# Tuning a minibinder against a SET domain-containing protein

The target is a SET domain-containing protein.

Target sequence: MEGTRIIEYIGEKVTKTESDRRGLAHLEEAKNEGLGLVYLFELNKRYDLDGNVPENFARHINHSCFPNCESQIKRGRVWIVSVRMIGVGEELSYDYGYDLEHYEEHPCHCGSKKCIGYIVAHRHRKKLRRILTKTRKD

Starting binder sequence: QSAVEEIAELIEELANGEDLSEEEKQEIVDRIREIAKEAGYPLQGNFIFNMAKRLAKLEPDPKGGPLVPPDPDKDQ

The two are predicted to dock like this:
């Protein structure tokens, strides 16, 4: 069902200053343990959401170039909402909305046939494809 | 002399750099990203980049979303 709220991305609302401090404190630990310790979600200009709590199952939802969900921020809460039919056993995913600048730093392994190879917001894919085609030799 | 310490020093330089030009700020942002890349923080780069841009006052409007991917591909 399209447009269904599937799950909430829950966590502690923290100021950008506190979010920065938490993120920096965990950089080395996150490297050693993979990505499992930094679950900061950008909320607005003043706040991030620190989703590093066991009850936040949404923290495990990966990016996809052809997602079945989207994130929606409403009244300071984050909802993962379906954008197409989701089959039984199908993994949830949404577009993380990353900027095009320095796209090389965020490779994408979502497995979609239409995967552009990098984590970038959907609105940037047309420009990114042109960049990738231009740098490809034949 | 750890990568985190080096990044923190550059962050402080941005935070205290009210007289820095746009070019100087961008240079520091670029240096922060290179340190993170060399240190093996590949998926934390978006967090570091966005933080550095915000402190340099180069930040665009926030878009929402996770600042760091949780697992790029746990099925491989």
């Amino acid at each position: 069902m399209e447009g269904t709220r599937i799950i909430e991305y829950i966590g502690e609302k923290v100021t950008k200053t506190e979010s920065d401090r938490r993120g920096l404190a965990h950089l080395e630990e996150a490297k050693n343990e993979g990505l499992g310790l930094v679950y900061l979600f950008e909320l607005n200009k003043r706040y991030d959401l620190d989703g590093n709590v066991p009850e936040n199952f949404a923290r495990h939802i990966n990016h996809s170039c052809f997602p079945n969900c989207e994130s929606q921020i409403k009244r300071g809460r984050v909802w993962i909402v379906s954008v197409r039919m989701i089959g039984v056993g199908e993994e949830l995913s949404y577009d993380y909305g990353y900027d095009l600048e320095h796209y090389e730093e965020h490779p994408c392994h979502c497995g979609s046939k239409k995967c552009i190879g990098y984590i970038v917001a959907h609105r940037h894919r047309k420009k990114l494809r042109r960049i990738l085609t231009k740098t490809r030799k034949d | 002399q750890s990568a985190v310490e080096e990044i923190a020093e550059l962050i402080e330089e941005l935070a205290n750099g009210e007289d820095l030009s746009e070019e100087e700020k961008q240079e520091i942002v670029d240096r922060i990203r290179e340190i993170a890349k060399e240190a093996g923080y590949p998926l934390q780069g978006n967090f570091i980049f966005n933080m550095a841009k915000r402190l340099a006052k180069l930040e665009p409007d926030p878009k929402g979303g996770p600042l760091v991917p949780p697992d790029p591909d746990k099925d491989q």

All structures and outcomes here are computed predictions, and no binding was measured.

## Step 1

What happens when the binder's loops receive p.Tyr41Leu and p.Leu67Lys together?

Prediction: The design ranks about level with the start, which is retained. Tyr41 lies against target Leu27, Glu28 and Lys31 and hydrogen-bonds to Glu28, whereas Leu41 keeps only Lys31. Lys67 gives up leucine's backbone hydrogen bond to target Leu40 and its packing against Leu40 and Glu42. The contacts do not explain why these losses are tolerated.

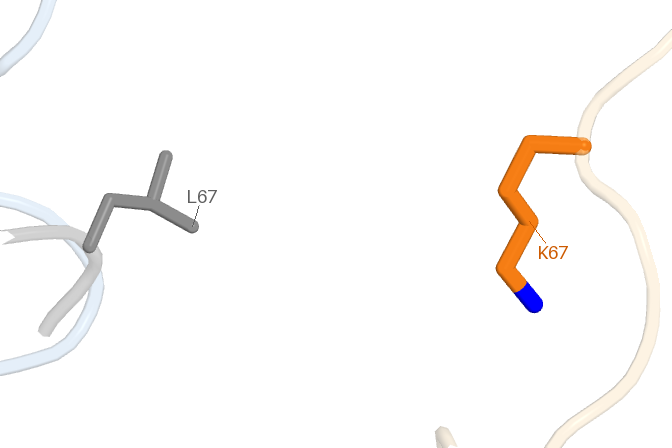
Binder p.Leu67Lys, the old binder overlaid on the new pose, with the old side chain gray and the new orange; target residues, blue in close-ups, are too distant to appear. Dashes in these pictures mark polar contacts in a single prediction; the text goes by what most predictions agree on, which may be fewer bonds.

## Step 2

Does p.Asp75Asn, which removes a charge from the binder's tail, matter?

Prediction: The ranking hardly moves, and the swap is dropped. Neither residue holds a steady contact with the target, although elsewhere binder Lys63 loses its salt bridge to target Asp99.

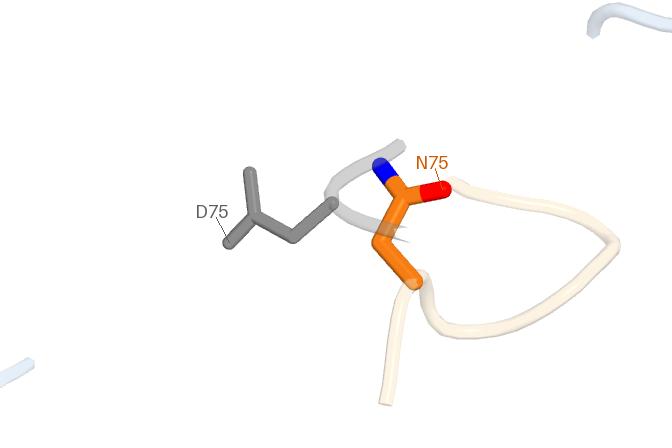
Binder p.Asp75Asn, the old binder overlaid on the new pose, with no target residue in range.

## Step 3

How does the binder fare with the loop swaps p.Gln44Ala and p.Gln76Leu?

Prediction: It ranks higher and becomes the best design so far. Gln44 rests on target Leu27, which the smaller alanine only grazes, and position 76 has no steady partner either way. Binder Val4 gains contact with target Leu24, and binder Val68 a backbone hydrogen bond to target Tyr98. The binder may settle more favorably, but neither swap can be credited alone.

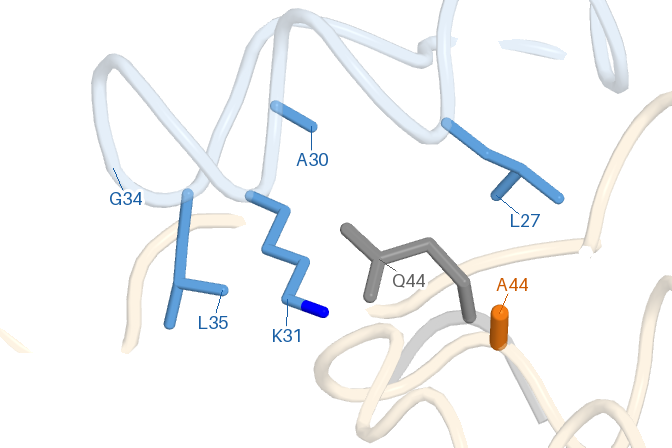
Binder p.Gln44Ala near target Leu27, Ala30 and Lys31.

## Step 4

What follows from p.Glu5Gln in the binder's first helix and p.Gly45Trp in its third?

Prediction: There is no clear gain or loss, so neither is carried forward. Position 5 stays free of the target. Gly45 skims target Glu105 and His106, while tryptophan leans on His102 and Glu105. Binder Arg33 and Lys37 also gain salt bridges to target Glu105, so added contacts need not raise the rank.

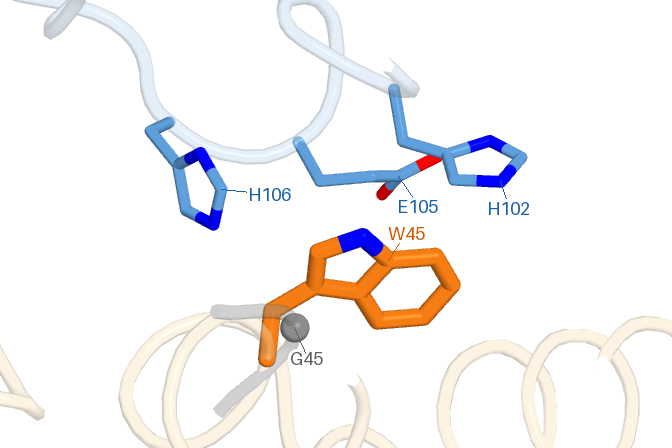
Binder p.Gly45Trp with target His102, Glu105 and His106.

## Step 5

What is the effect of binder p.Leu43Phe, in a loop, with p.Asn46Gly, in the third helix?

Prediction: The modelled interface deteriorates, and both are discarded. Leu43 only brushes target Glu105, His106 and Pro107, while Asn46 meets target Tyr98 and makes a backbone hydrogen bond to His106. The variant cannot be placed reliably. Phenylalanine might crowd the site, or glycine might loosen the helix.

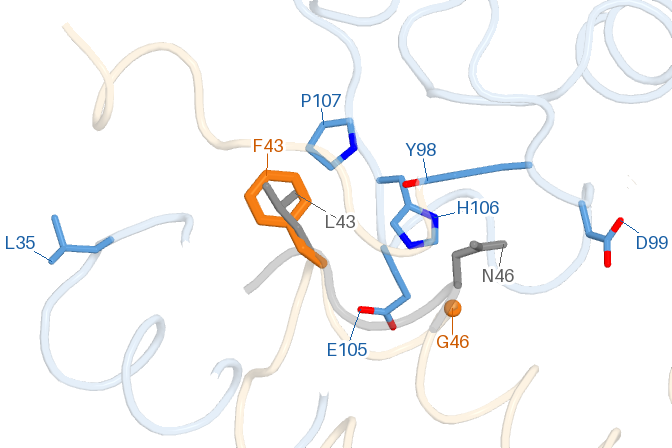
Binder p.Leu43Phe and p.Asn46Gly with target Tyr98, Glu105, His106 and Pro107.

## Step 6

What does trimming the binder's third helix at one side chain, with p.Leu55Ala, do?

Prediction: It brings a predicted gain and is kept. Leu55 just reaches target Asp20, and alanine makes no steady contact. Withdrawing a greasy group from beside a carboxylate may help, as may a new salt bridge from binder Arg33 to target Glu105, but the cause is uncertain.

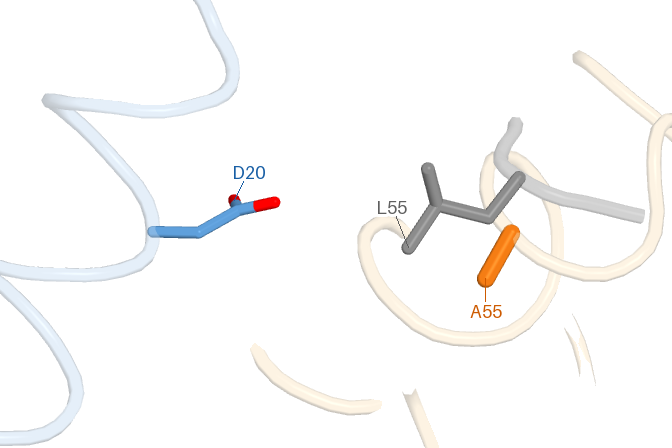
Binder p.Leu55Ala beside target Asp20.

## Step 7

How does p.Pro69Arg, in the binder's long final loop, compare?

Prediction: It roughly ties, so proline stays. Pro69 sits against target Tyr98 and Ile119; arginine keeps Ile119 and hydrogen-bonds to the backbone of target Pro107. Gains elsewhere, including a salt bridge from binder Lys53 to target Glu101, may be offset as binder Leu67 and Val68 lose backbone hydrogen bonds to target Tyr98.

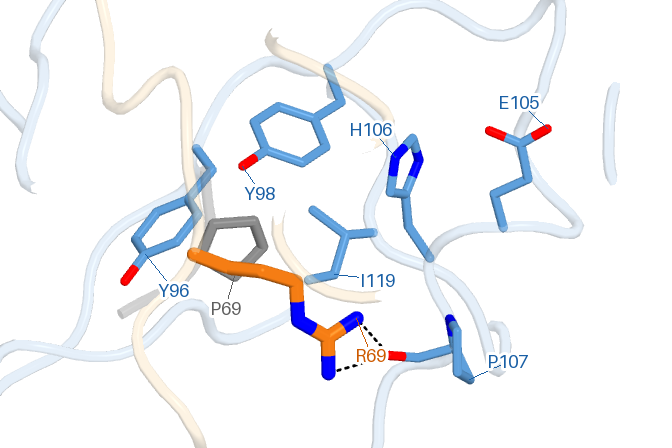
Binder p.Pro69Arg among target Tyr98, Pro107 and Ile119.

## Step 8

What if p.Phe49Lys trades a ring for a positive charge in the binder's third helix?

Prediction: The variant is superior by the score and becomes the best design so far. Phenylalanine lies against target Glu101 and His102, whereas lysine forms a salt bridge with target Asp99. Binder Lys53 also pairs with target Glu101. A cation plausibly suits this acidic stretch better than a nonpolar ring.

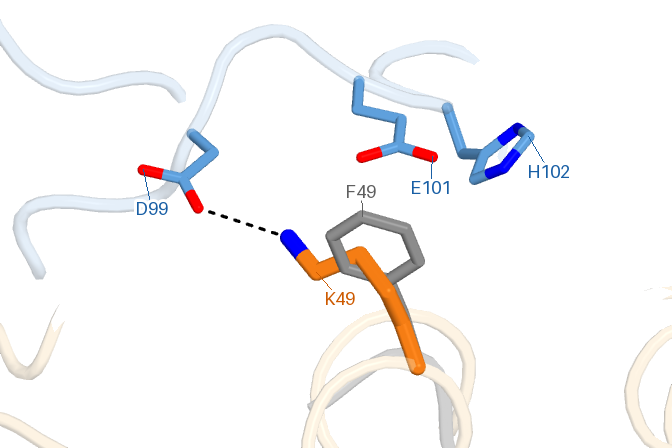
Binder p.Phe49Lys with target Asp99, Glu101 and His102.

## Step 9

How does the same binder helix respond to p.Met51Asp?

Prediction: The design ranks far lower, and methionine stays. Met51 spans target Asp20 and Leu24, but no dependable arrangement emerges for the variant. Aspartate probably sacrifices the hydrophobic contact with Leu24 while bringing a negative charge toward Asp20.

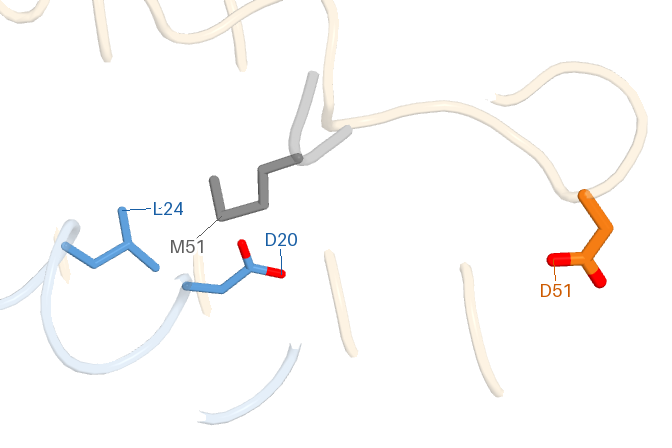
Binder p.Met51Asp, overlaid on the earlier design's pose, with target Asp20 and Leu24.

## Step 10

What comes of p.Val4Met and p.Arg54Glu, in the binder's first and third helices?

Prediction: A large predicted loss rules the pair out. Val4 contacts target Leu24, and Arg54 forms a salt bridge with target Asp20 while lying against the like-charged Lys16. The variant's placement is uncertain. Repulsion between Glu54 and target Asp20 is a reasonable suspect, though the longer methionine could contribute.

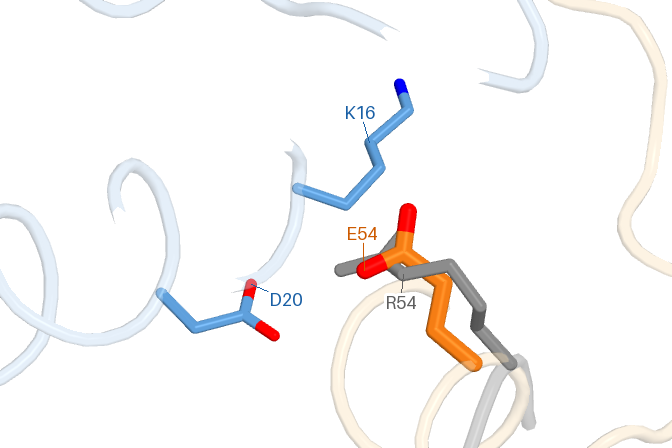
Binder p.Arg54Glu with target Lys16 and Asp20.

## Step 11

What happens when p.Gly64His adds a side chain to the binder's final loop?

Prediction: The result is inferior by the score and is set aside. Gly64 makes a backbone hydrogen bond to Glu42 in a target strand. Histidine loses that bond and touches target Ile73 instead. Glycine's flexibility may be what lets the loop follow the strand.

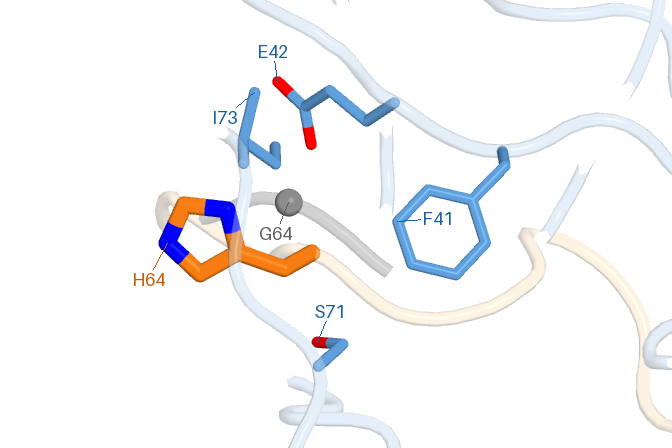
Binder p.Gly64His near target Phe41, Glu42 and Ile73.

## Step 12

Where do the binder loop swaps p.Tyr41His and p.Gly65Trp leave the design?

Prediction: It ranks far lower, and neither is kept. Tyr41 engages target Leu27, Glu28 and Lys31, and Gly65 pairs backbone to backbone with target Glu42. The variant finds no trustworthy position. Since leucine is tolerated at 41 in step 1, disruption of that pairing by the bulky tryptophan seems likelier, but it is not isolated.

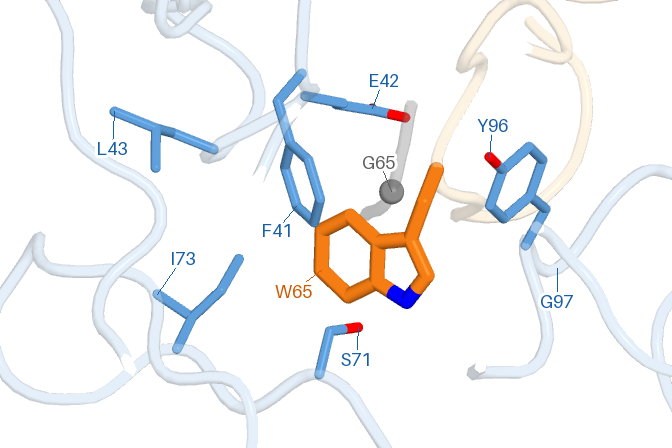
Binder p.Gly65Trp among target Phe41, Glu42, Ile73 and Tyr96.

## Step 13

What results from p.Arg33Pro and p.Lys49Glu, in the binder's second and third helices?

Prediction: The modelled interface deteriorates sharply, so both are rejected. Arg33 hydrogen-bonds to target His102 and forms a salt bridge with Glu105; proline merely rests against Glu105. Glu49 touches target His102, loses lysine's bridge to Asp99 and sits near the like-charged Glu101. Both repulsion and proline's tendency to break helices could be responsible.

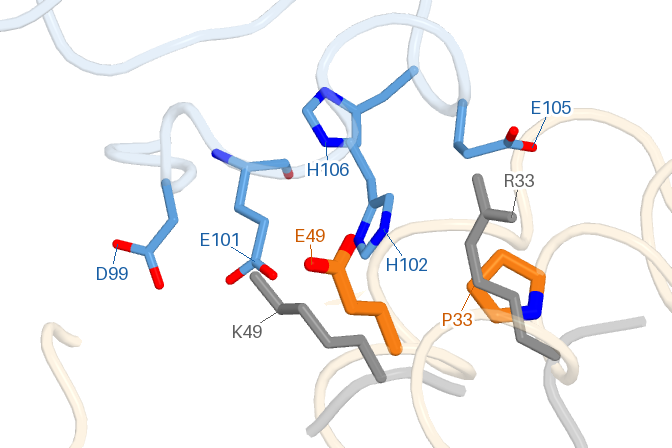
Binder p.Lys49Glu and p.Arg33Pro with target Asp99, Glu101, His102 and Glu105.

## Step 14

Does p.Asp71Val, in the binder's tail, shift the ranking?

Prediction: It is essentially unchanged, and aspartate stays. Asp71 grazes target Gly34, Leu35 and Gly36. Valine fits more closely against the last two, but this nonpolar contact appears to add little.

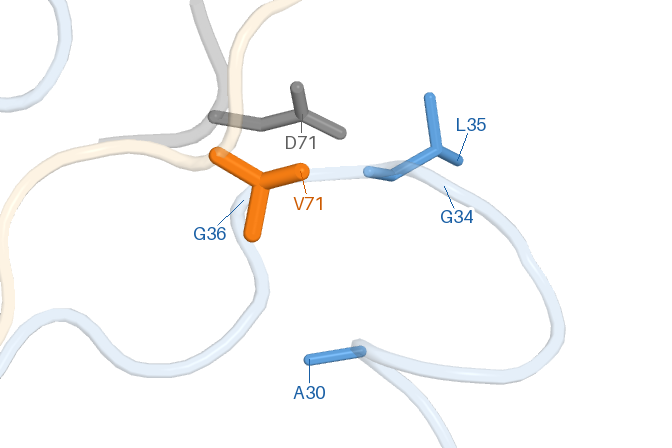
Binder p.Asp71Val beside target Gly34, Leu35 and Gly36.

## Step 15

What does binder p.Gly45Trp do alone, on the best design so far?

Prediction: The modelled interface improves, and the swap is kept. Where glycine scarcely reaches target Glu105 and His106, tryptophan covers both, along with His102, to which it also hydrogen-bonds. Binder Ser2 and Val4 gain contacts with target Glu28, and binder Arg33 with target Glu104, while losses include binder Lys49's bridge to target Asp99. The ring probably fills available space. The tie in step 4 could reflect the accompanying p.Glu5Gln or the earlier background, with binder Phe49 and Leu55.

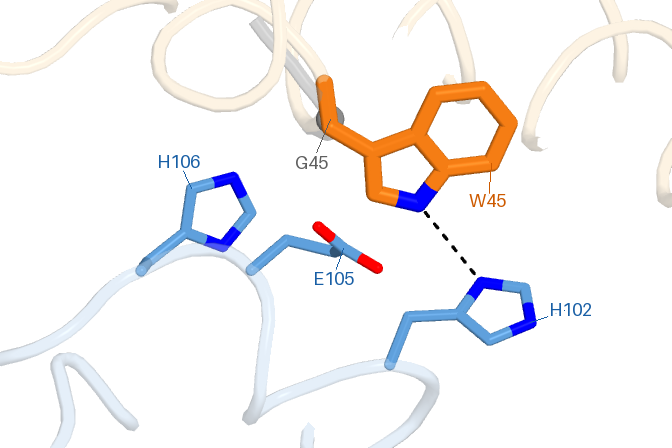
Binder p.Gly45Trp beside target His102, Glu105 and His106.

## Step 16

How does binder p.Asp75Asn fare in this background?

Prediction: It is again neutral and is left out. Asp75 now hydrogen-bonds to target Tyr39, whereas asparagine only skims target Pro107, Cys108, His109 and Ile119. That hydrogen bond seems dispensable.

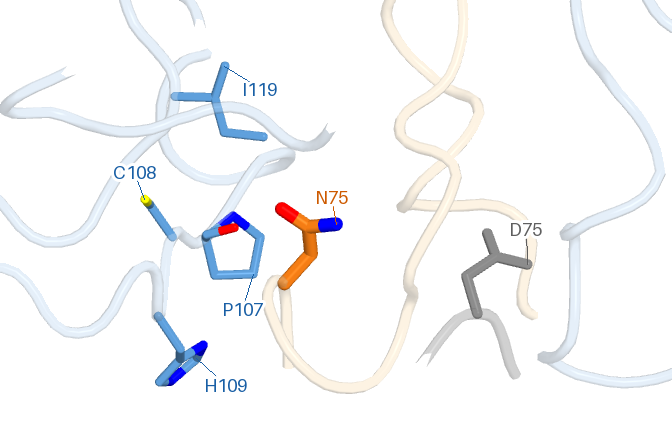
Binder p.Asp75Asn, the old binder overlaid on the new pose, with target Pro107, Cys108, His109 and Ile119.

## Step 17

What about p.Ser2Thr, near the binder's amino terminus, with p.Asn46Phe in its third helix?

Prediction: The two designs rank alike, and neither swap is adopted. Thr2 loses serine's hydrogen bond to target Glu28. Phe46 keeps contact with target Tyr98 but lacks the backbone bond to His106, while binder Lys49 gains bridges to target Asp99 and Glu101. Taken with step 5, this hints that position 46 benefits from a side chain that reaches target Tyr98.

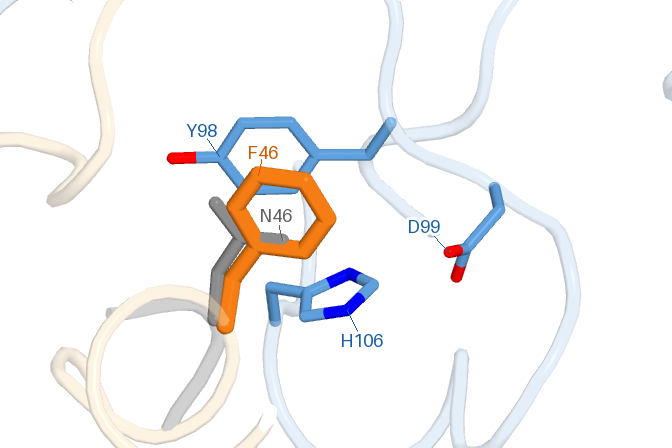
Binder p.Asn46Phe with target Tyr98, Asp99 and His106.

## Step 18

What does binder p.Ser2Thr do by itself?

Prediction: The rank holds steady, and serine stays. The hydrogen bond to target Glu28 fades to a glancing contact, suggesting that it contributes little.

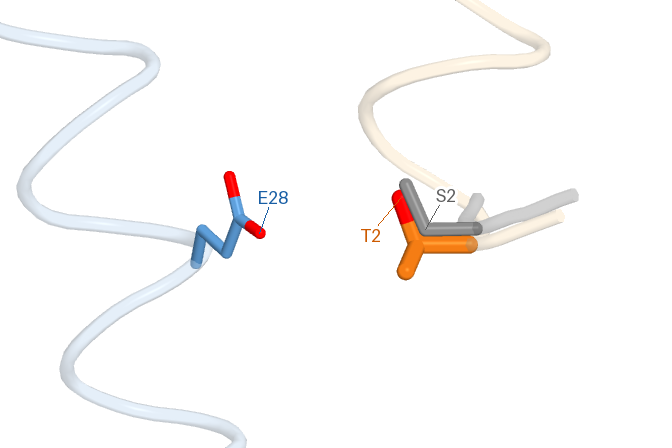
Binder p.Ser2Thr beside target Glu28.

## Step 19

What is the effect of p.Leu67Ala in the binder's final loop?

Prediction: This is a predicted loss, so leucine remains. Alanine keeps the backbone pairing and contact with target Leu40 but loses the packing against Glu42 and the backbone bond to Tyr98. Binder Lys63 and Gly64 also lose backbone bonds to target Glu42, though binder Asn50 gains a hydrogen bond to it. Since lysine is tolerated in step 1, length may matter more than hydrophobicity, but lysine has no steady contact there, so the explanation is incomplete.

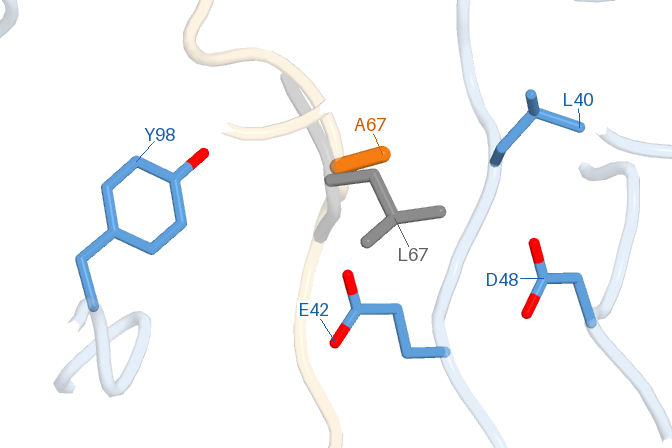
Binder p.Leu67Ala with target Leu40, Glu42 and Tyr98.

## The resulting design and what the target wants

The overall best is the design from step 15, which carries p.Gln44Ala, p.Gly45Trp, p.Phe49Lys, p.Leu55Ala and p.Gln76Leu. It ranks far higher than the start, and its interface is predicted with confidence.

Final binder sequence: QSAVEEIAELIEELANGEDLSEEEKQEIVDRIREIAKEAGYPLAWNFIKNMAKRAAKLEPDPKGGPLVPPDPDKDL

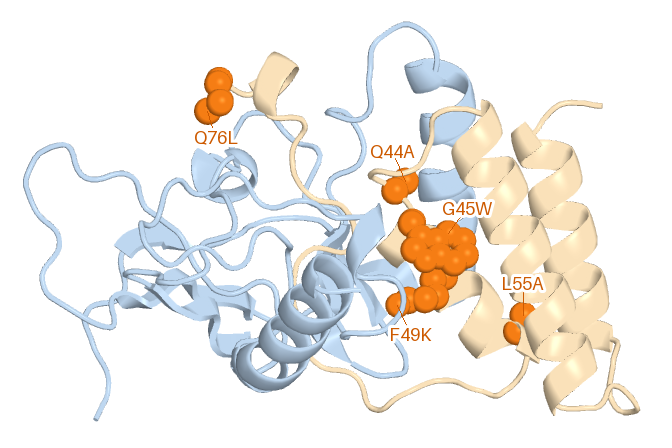
The final complex, with the target pale blue, the binder pale orange and side chains that differ from the start as orange spheres.

The predictions favor a binder that serves three target surfaces. Along the helix bearing target Asp20, Leu24 and Leu27, they favor nonpolar binder residues, particularly Met51, alongside Val4 and the untested Phe47 and Ile48. Binder Arg54 supplies a countercharge to target Asp20, and alanine suffices at 44 and 55.

At the acidic stretch from target Asp99 to Glu105, they favor positive side chains, as at binder 33, 37, 49 and 53, with the clearest evidence for Lys49. A large aromatic at binder 45 suits target His102 and His106, at least in the final background.

Along the strand bearing target Leu40 and Glu42, they favor backbone pairing, with glycines at binder 64 and 65 and leucine over alanine at 67.

They argue against a negative charge at binder 51 and bulk at 64. From paired swaps only, they also disfavor negative charges at 49 and 54, bulk at 65, proline at 33 and glycine at 46.